Nanobody design against antibiotic biosynthesis monooxygenase

Target, antibiotic biosynthesis monooxygenase: MITVSNRIPVHPDHSEAFEKRFQERLGLVDKMDGFIAYRLLRPTKEDQPYVVLTFWESEEKFRAWTSSDEFREQHKKERTLGPEAFTGPVQLEVHEIAQESGATLS

Starting nanobody, numbered sequentially along the chain: QVKLEESGGGLVQAGRSLRLSCAASEHLDDFNILGWFRQAPGKERESVAVIDDFLGIISYADSVKGRFTISRDNAKKTLYLQMNSLKPEDTAVYYCAASKPYGYDDLSWGQGTQVTVSS

Backbone model:
Amino acid sequence: MITVSNRIPVHPDHSEAFEKRFQERLGLVDKMDGFIAYRLLRPTKEDQPYVVLTFWESEEKFRAWTSSDEFREQHKKERTLGPEAFTGPVQLEVHEIAQESGATLS
Amino acid sequence: QVKLEESGGGLVQAGRSLRLSCAASEHLDDFNILGWFRQAPGKERESVAVIDDFLGIISYADSVKGRFTISRDNAKKTLYLQMNSLKPEDTAVYYCAASKPYGYDDLSWGQGTQVTVSS
């Protein structure tokens, strides 16, 4: 099981629009083979990014989704927000879960 | 493997404009990541403008926002960077980059084109 983190630096003035628009575009990933869970992490400090956090059975399953016809047909080339909504580039991180404890989050 | 070829660099006076082009061997709609990066002498390569089709966003470095515009023409298989109001600090080698798999670790790169902005 892996996590994929997209770190997205969003202007505070556009945070509501980002959360609404991004939520609308995630409905298809919930149906993909190997998808486990989704979390949208809102920054608690102004200089921190949003994080789109997804959980997958494997990196292979994640990569298969990003290359699928379903993904391409649903993701239009037009962006959902203009470049003024963002303060910098997106960064992507992939991690294996090495340790886990506590209650299962839902 | 995609072939990327930049053009449009050169010497230009501050305050002027340049348009960089990046010709690709494949249709740009096949890529999750398309972007322009630059490297100034003695500095690390940095992102300038990136189209992230996986997230559906376009982002710019703060230093170029409002002055530079990334765009693409799928029919011509060409990625563009319109650079307006150029400053001496924009002097760098500019690279076109792309990736079919989603990720920033294994971008395919062009050879680079030099942009020099004189005061």
């Amino acid at each position: 099981m892996i996590t994929v983190s997209n770190r997205i630096p969003v202007h505070p003035d556009h945070s509501e629009a980002f959360e609404k628009r991004f939520q609308e575009r995630l409905g298809l990933v919930d149906k993909m083979d190997g998808f486990i869970a989704y979390r949208l992490l809102r920054p608690t400090k102004e200089d921190q990014p949003y994080v789109v956090l997804t959980f997958w059975e494997s990196e292979e399953k994640f990569r298969a989704w990003t290359s699928s016809d379903e993904f391409r047909e649903q993701h239009k080339k037009e962006r959902t927000l203009g470049p003024e909504a963002f303060t910098g580039p997106v960064q992507l991180e992939v991690h294996e879960i090495a340790q886990e404890s506590g209650a299962t989050l839902s | 493997q995609v072939k990327l070829e930049e053009s449009g660099g050169g010497l230009v006076q501050a305050g002027r404009s340049l348009r960089l082009s990046c010709a690709a061997s494949e249709h740009l709609d096949d890529f999750n990541i398309l972007g322009w990066f630059r490297q100034a002498p003695g500095k690390e390569r940095e992102s300038v403008a990136v189209i992230d089709d996986f997230l559906g966003i376009i982002s710019y470095a703060d230093s170029v926002k409002g002055r530079f515009t990334i765009s693409r023409d799928n029919a011509k298989k060409t990625l563009y960077l319109q650079m307006n109001s150029l400053k001496p600090e924009d002097t760098a080698v500019y690279y076109c980059a792309a990736s079919k798999p989603y990720g920033y670790d294994d971008l395919s790169w062009g050879q680079g084109t030099q942009v020099t902005v004189s005061s």

All structures and binding outcomes here are computed predictions, not laboratory measurements.

Round 1. F54L in CDR2, with Y102W and Y104R in CDR3, decreased predicted affinity, and the nanobody could not be placed reliably. Its F54 had rested against target F62, W65, T66 and F71, Y102 had hydrogen-bonded to target N6, and Y104 had covered target V90 and L92. Any of these aromatic replacements could have been responsible.

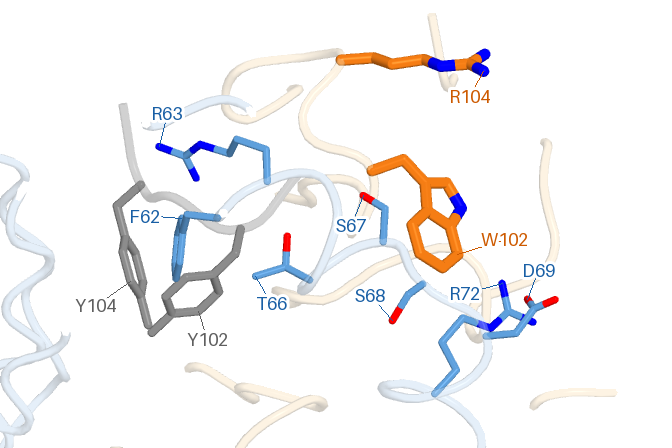
Y102W and Y104R laid onto the earlier pose near target F62, R63 and T66, with old side chains gray, new ones orange and target residues blue. Dashes in these pictures mark polar contacts in a single prediction; only those that persist from model to model count as bonds in the text.

Round 2. I57M in CDR2 was predicted to diminish binding and left the pose uncertain. Isoleucine had sat against F86 and V90 in a target loop. Methionine is also hydrophobic, so its flexible, unbranched shape may have been the problem.

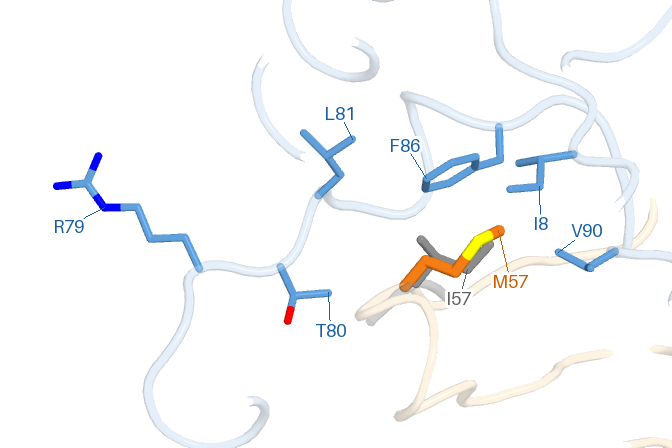
I57M beside target I8, F86 and V90.

Round 3. Predicted affinity decreased with D29L in CDR1 plus D52S and I58S in CDR2. Binder D29 had no lasting target contact, D52 only grazed target V90, and I58 brushed target P83 and F86. Such marginal contacts do not explain why no dependable pose emerged.

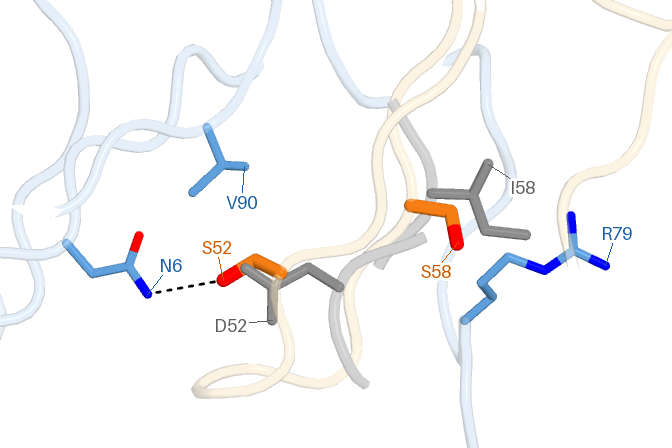
I58S and D52S with target N6, R79 and V90.

Round 4. D53R, L55V and S59F, all in CDR2, increased predicted affinity and were carried forward. Where serine had only skimmed the target loop, F59 lay against G88 and P89, a plausible seat for a flat ring. The backbone of binder R53 gained a hydrogen bond to target R25. The smaller V55 kept target I8 and V90 but gave up N6 and F22, and binder F54 now reached N6.

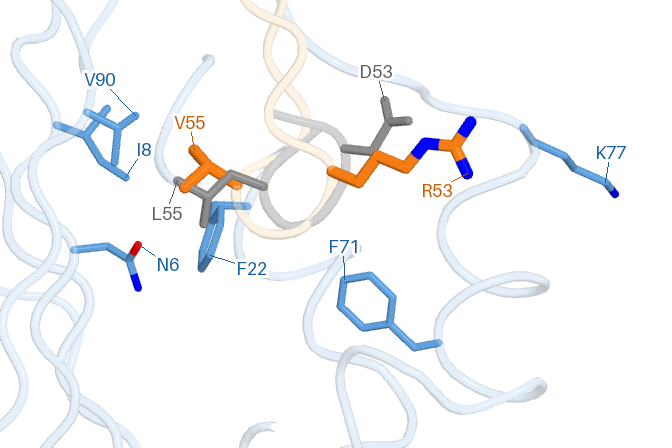
L55V and D53R among target N6, I8, F22, F71 and V90.

Round 5. The CDR2 edits F54M, G56H and F59W were predicted to diminish binding. Binder H56 hydrogen-bonded to target R25 and E78, replacing glycine's backbone bond to T80. M54 stayed near the target's aromatic residues, and W59 added a bond to the target G88 backbone. However, binder R53 lost its bond to target R25, and Y104 left target V90. The new bonds apparently did not make up for the rearrangement.

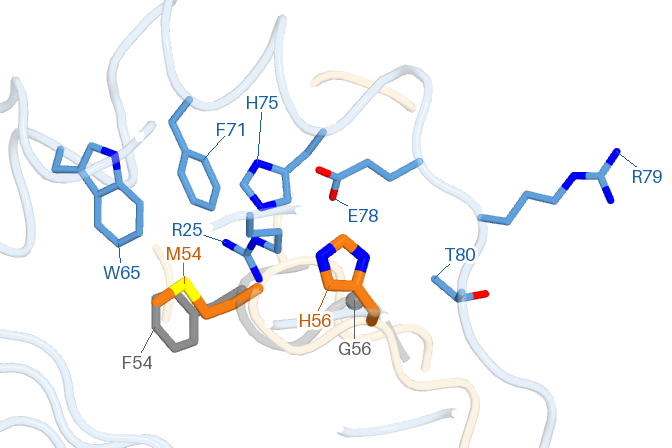
F54M and G56H near target R25, W65, F71, H75 and E78.

Round 6. G103Y alone, in CDR3, increased predicted affinity, giving a new best design so far. Glycine had hardly reached target L92. Tyrosine spread across target E59, F62, R63, L92 and V94 and hydrogen-bonded to E59, while binder D106 gained a salt bridge to target R63. A ring with a polar tip probably suited this patch, where hydrophobic strand residues meet charged helix residues.

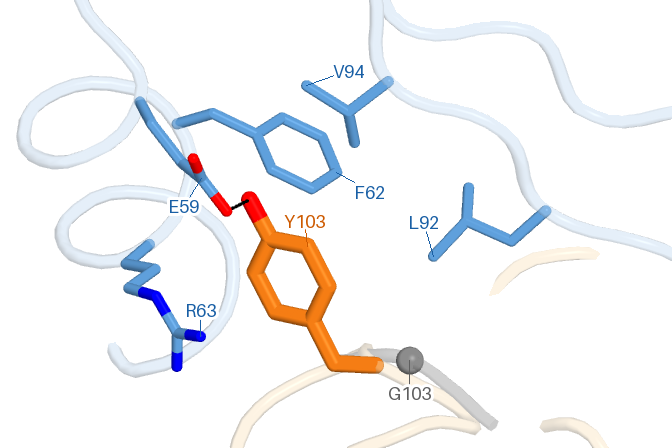
G103Y with target E59, F62, R63, L92 and V94.

Round 7. With D29E in CDR1 and V55L and I57Q in CDR2, predicted affinity decreased sharply, and no reliable pose was found. Binder D29 had been peripheral, but V55 had touched target I8 and V90, and I57 had leaned on F86. Placing a polar glutamine against that phenylalanine is one possible cause.

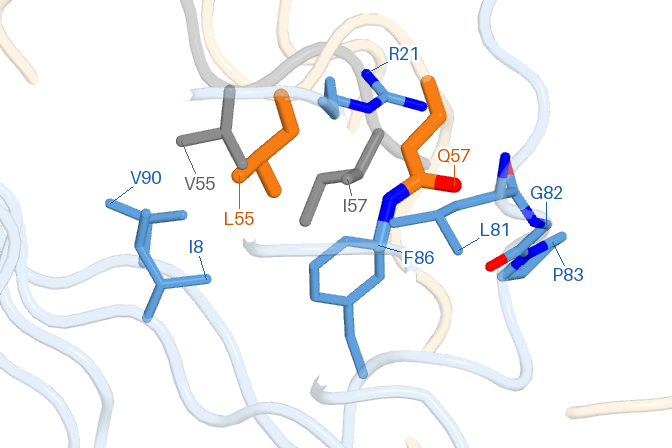
V55L and I57Q near target I8, F86 and V90.

Round 8. F54L, I57V and F59N were predicted to diminish binding greatly, leaving the placement unresolved. Binder F54 had nestled among target N6, F22, L26, W65 and F71, I57 against F86, and F59 against G88 and P89. Shrinking all three CDR2 side chains likely removed too much hydrophobic surface at once.

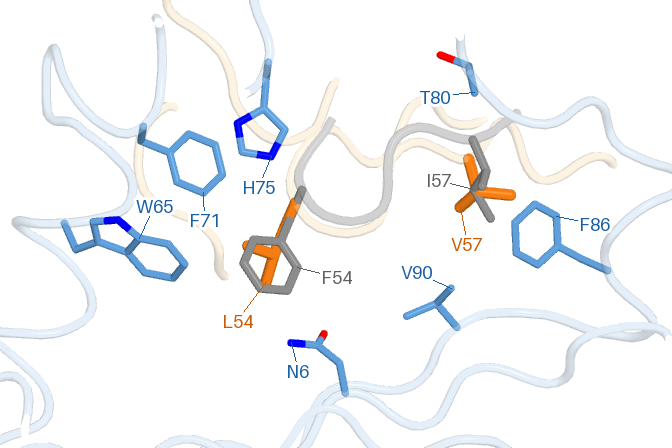
F54L and I57V with target N6, W65, F71, F86 and V90.

Round 9. A large decrease in predicted affinity followed R53Q and G56L in CDR2 with Y104T in CDR3. The backbones of binder R53 and G56 had bonded to target R25 and T80 respectively, and Y104 had rested on target V90. Leucine may not tolerate the backbone shape that glycine allowed, but without a credible pose the cause stayed open.

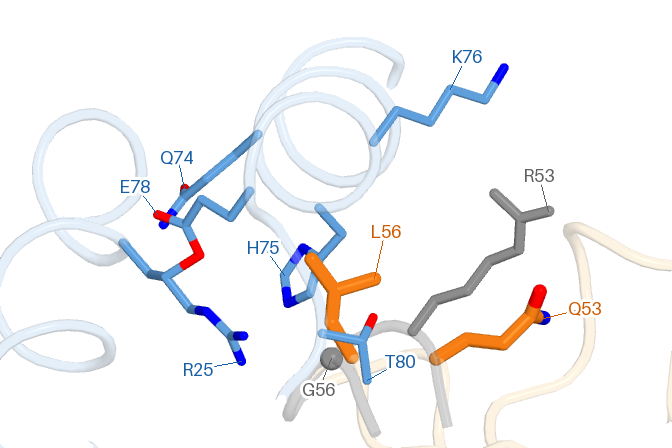
G56L and R53Q near target R25, H75, E78 and T80.

Round 10. I57V, this time alone, decreased predicted affinity. Valine still contacted target F86, but binder V55 lost its backbone hydrogen bond to target T80. Together with round 2, this suggests that both isoleucine's length and its branching helped seat CDR2.

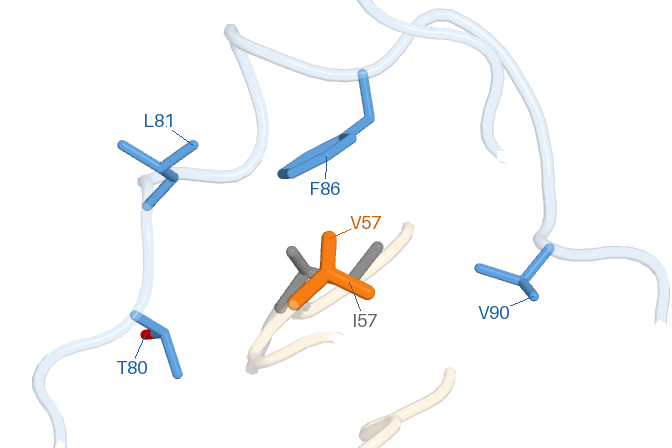
I57V beside target T80, L81, F86 and V90.

Round 11. D52Y in CDR2, with P101E and Y102G in CDR3, was predicted to boost binding, and all three were kept. The pose shifted. Unlike the aspartate, binder Y52 lay across target P89 and V90 and bonded to the V90 backbone. E101 settled against target R63, while G102 surrendered tyrosine's bonds to target N6 and T66. Binder F54 gained target F62 and T66, R53 exchanged target R25 for H75, and N32 let go of target T66 and F71. Removing one tyrosine may have made room for the new arrangement.

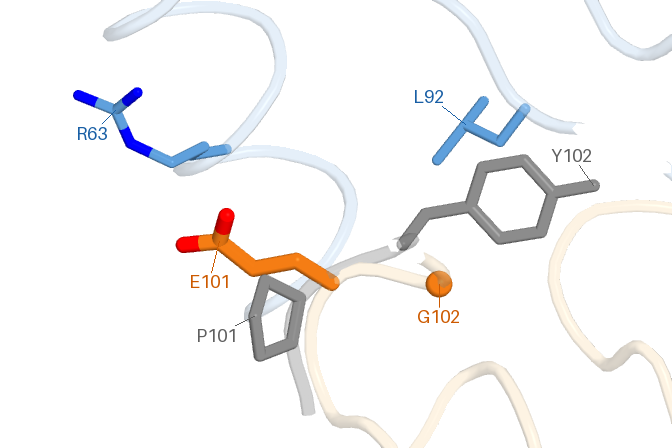
Y102G and P101E near target R63 and L92, with the old binder laid onto the new pose.

Round 12. Y52T in CDR2, plus G102D and Y104G in CDR3, decreased predicted affinity steeply, and the model could not settle on a pose. Binder Y52 and Y104 had both bonded to the target V90 backbone, with Y104 also resting against Q91. Losing both tyrosines probably loosened the hold there, though the new charge at binder position 102, near target L92, could have contributed.

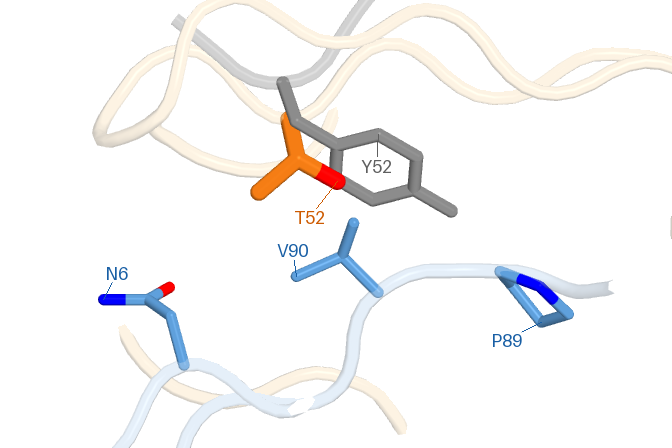
Y52T with target N6, P89 and V90.

Round 13. Predicted affinity decreased with D29S, F59T and Y104R, one edit in each CDR. Binder S29 lost a faint contact with target R72, and T59 touched target F86 instead of G88 and P89. Binder R104 moved to target P89, giving up tyrosine's contacts with V90 and Q91. The replacements seem to have been poorer partners for this surface than the rings.

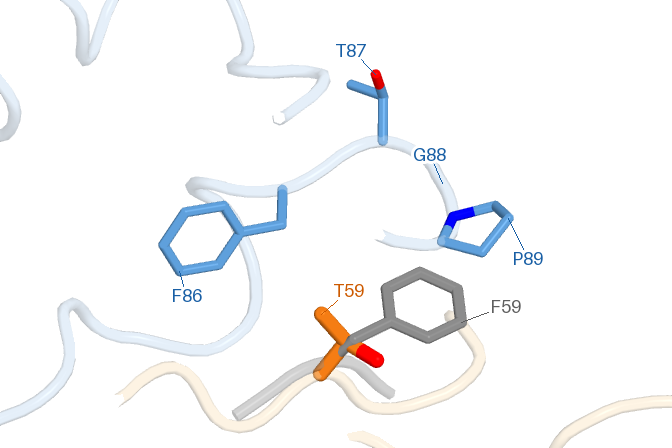
F59T along target F86, T87, G88 and P89.

Round 14. F59G by itself was predicted to diminish binding substantially. Phenylalanine had covered target G88 and P89, whereas glycine made no persistent contact. This isolated the importance of binder position 59, most likely through its ring, although glycine's flexibility may also have unsettled CDR2.

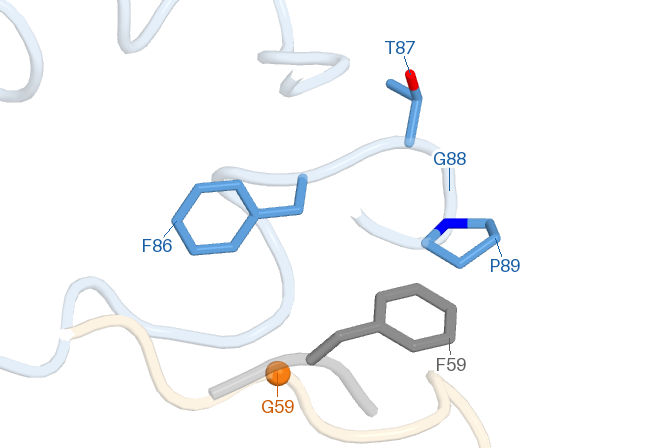
F59G along target F86, T87, G88 and P89.

Round 15. V55L in CDR2, with E101P and Y103G in CDR3, brought a large decrease in predicted affinity. Binder L55 added target V90 to valine's contacts but lacked its backbone bond to R25. P101 moved from target R63 to T66 and S67, and G103 lost tyrosine's contact with target L92. Binder Y104 picked up L92, but Y52 lost target P89, and F54 lost target F62 and T66. Given round 6, removing Y103 probably accounted for some of the decline.

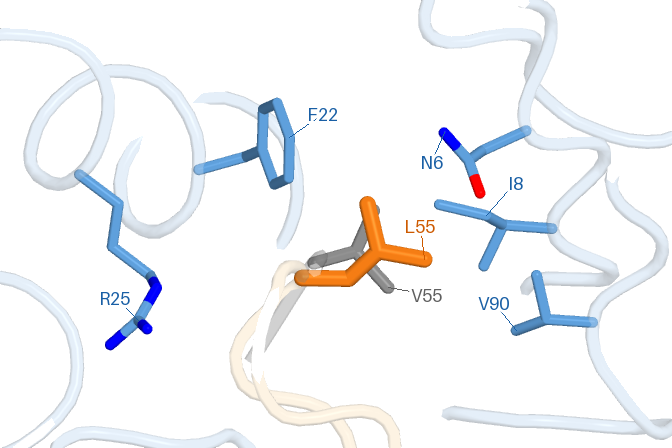
V55L among target N6, I8, F22, R25 and V90.

Round 16. Y52D, V55L and F59S in CDR2 were predicted to diminish binding severely, with no trustworthy pose. They removed both binder rings from the target's G88 to V90 stretch and enlarged the side chain facing target I8 and F22. All three restored starting residues, so their value evidently depended on the rest of the interface.

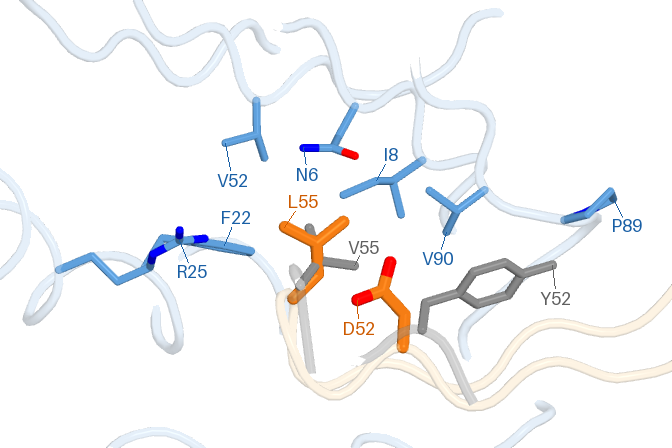
V55L and Y52D near target N6, I8, F22, P89 and V90.

Round 17. N32L, F54S and D105S, one in each CDR, increased predicted affinity and were kept. Binder N32 had only brushed target L92, whereas L32 rested against target T66 and F71, which F54 had previously covered. S54 hydrogen-bonded to target N6 and, through its backbone, to R25. Binder position 105 remained out of contact, and Y103 gained a bond to target R63. Leucine may have taken over the hydrophobic role while serine served a polar site, but neither was tried alone.

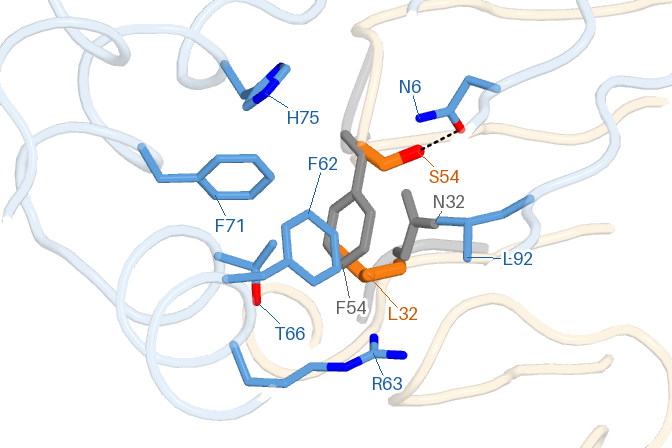
F54S and N32L with target N6, F62, T66 and F71.

The round 17 design was the best overall, with a confidently modelled interface and much higher predicted affinity than the start. It carried N32L, D52Y, D53R, F54S, L55V, S59F, P101E, Y102G, G103Y and D105S.

Final nanobody: QVKLEESGGGLVQAGRSLRLSCAASEHLDDFLILGWFRQAPGKERESVAVIYRSVGIIFYADSVKGRFTISRDNAKKTLYLQMNSLKPEDTAVYYCAASKEGYYSDLSWGQGTQVTVSS

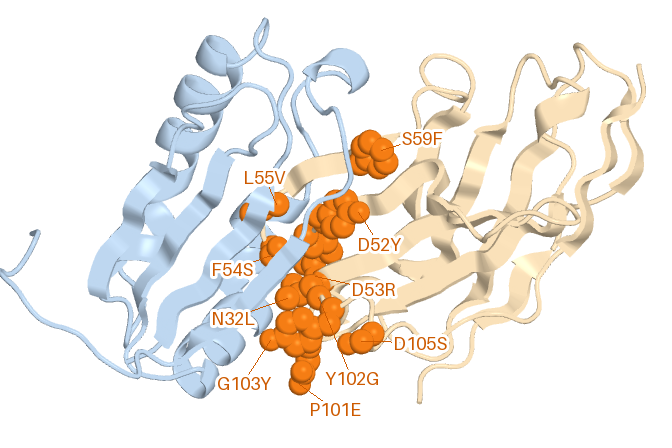
The final complex, with the target pale blue, the binder pale orange and side chains that differ from the start as orange spheres.

The predictions favor aromatic side chains along the target's G88 to L92 stretch: binder F59 over G88 and P89, Y52 over P89 and V90, Y104 against Q91, and Y103 between L92 and R63. Tyrosine suits the last three sites plausibly because it offers both a ring and a hydrogen-bonding group. Single edits support binder F59 and Y103, along with isoleucine at 57, which faces target I8 and F86.

From grouped edits, the predictions also favor binder V55 against target N6, I8 and F22, and L32 against target T66 and F71. In that setting, a small polar S54 can bond to target N6 and R25. Binder R53 meets target F71 and H75, and E101 lies against target R63, though close to the like charge of E59. The unedited framework residues Y60 and K65 contact target P83.

The predictions argue against stripping the rings from binder positions 52, 59, 103 and 104, or replacing I57 with methionine or valine. Replacing G56 or returning to L55 also accompanied weaker predicted binding, though only alongside other edits.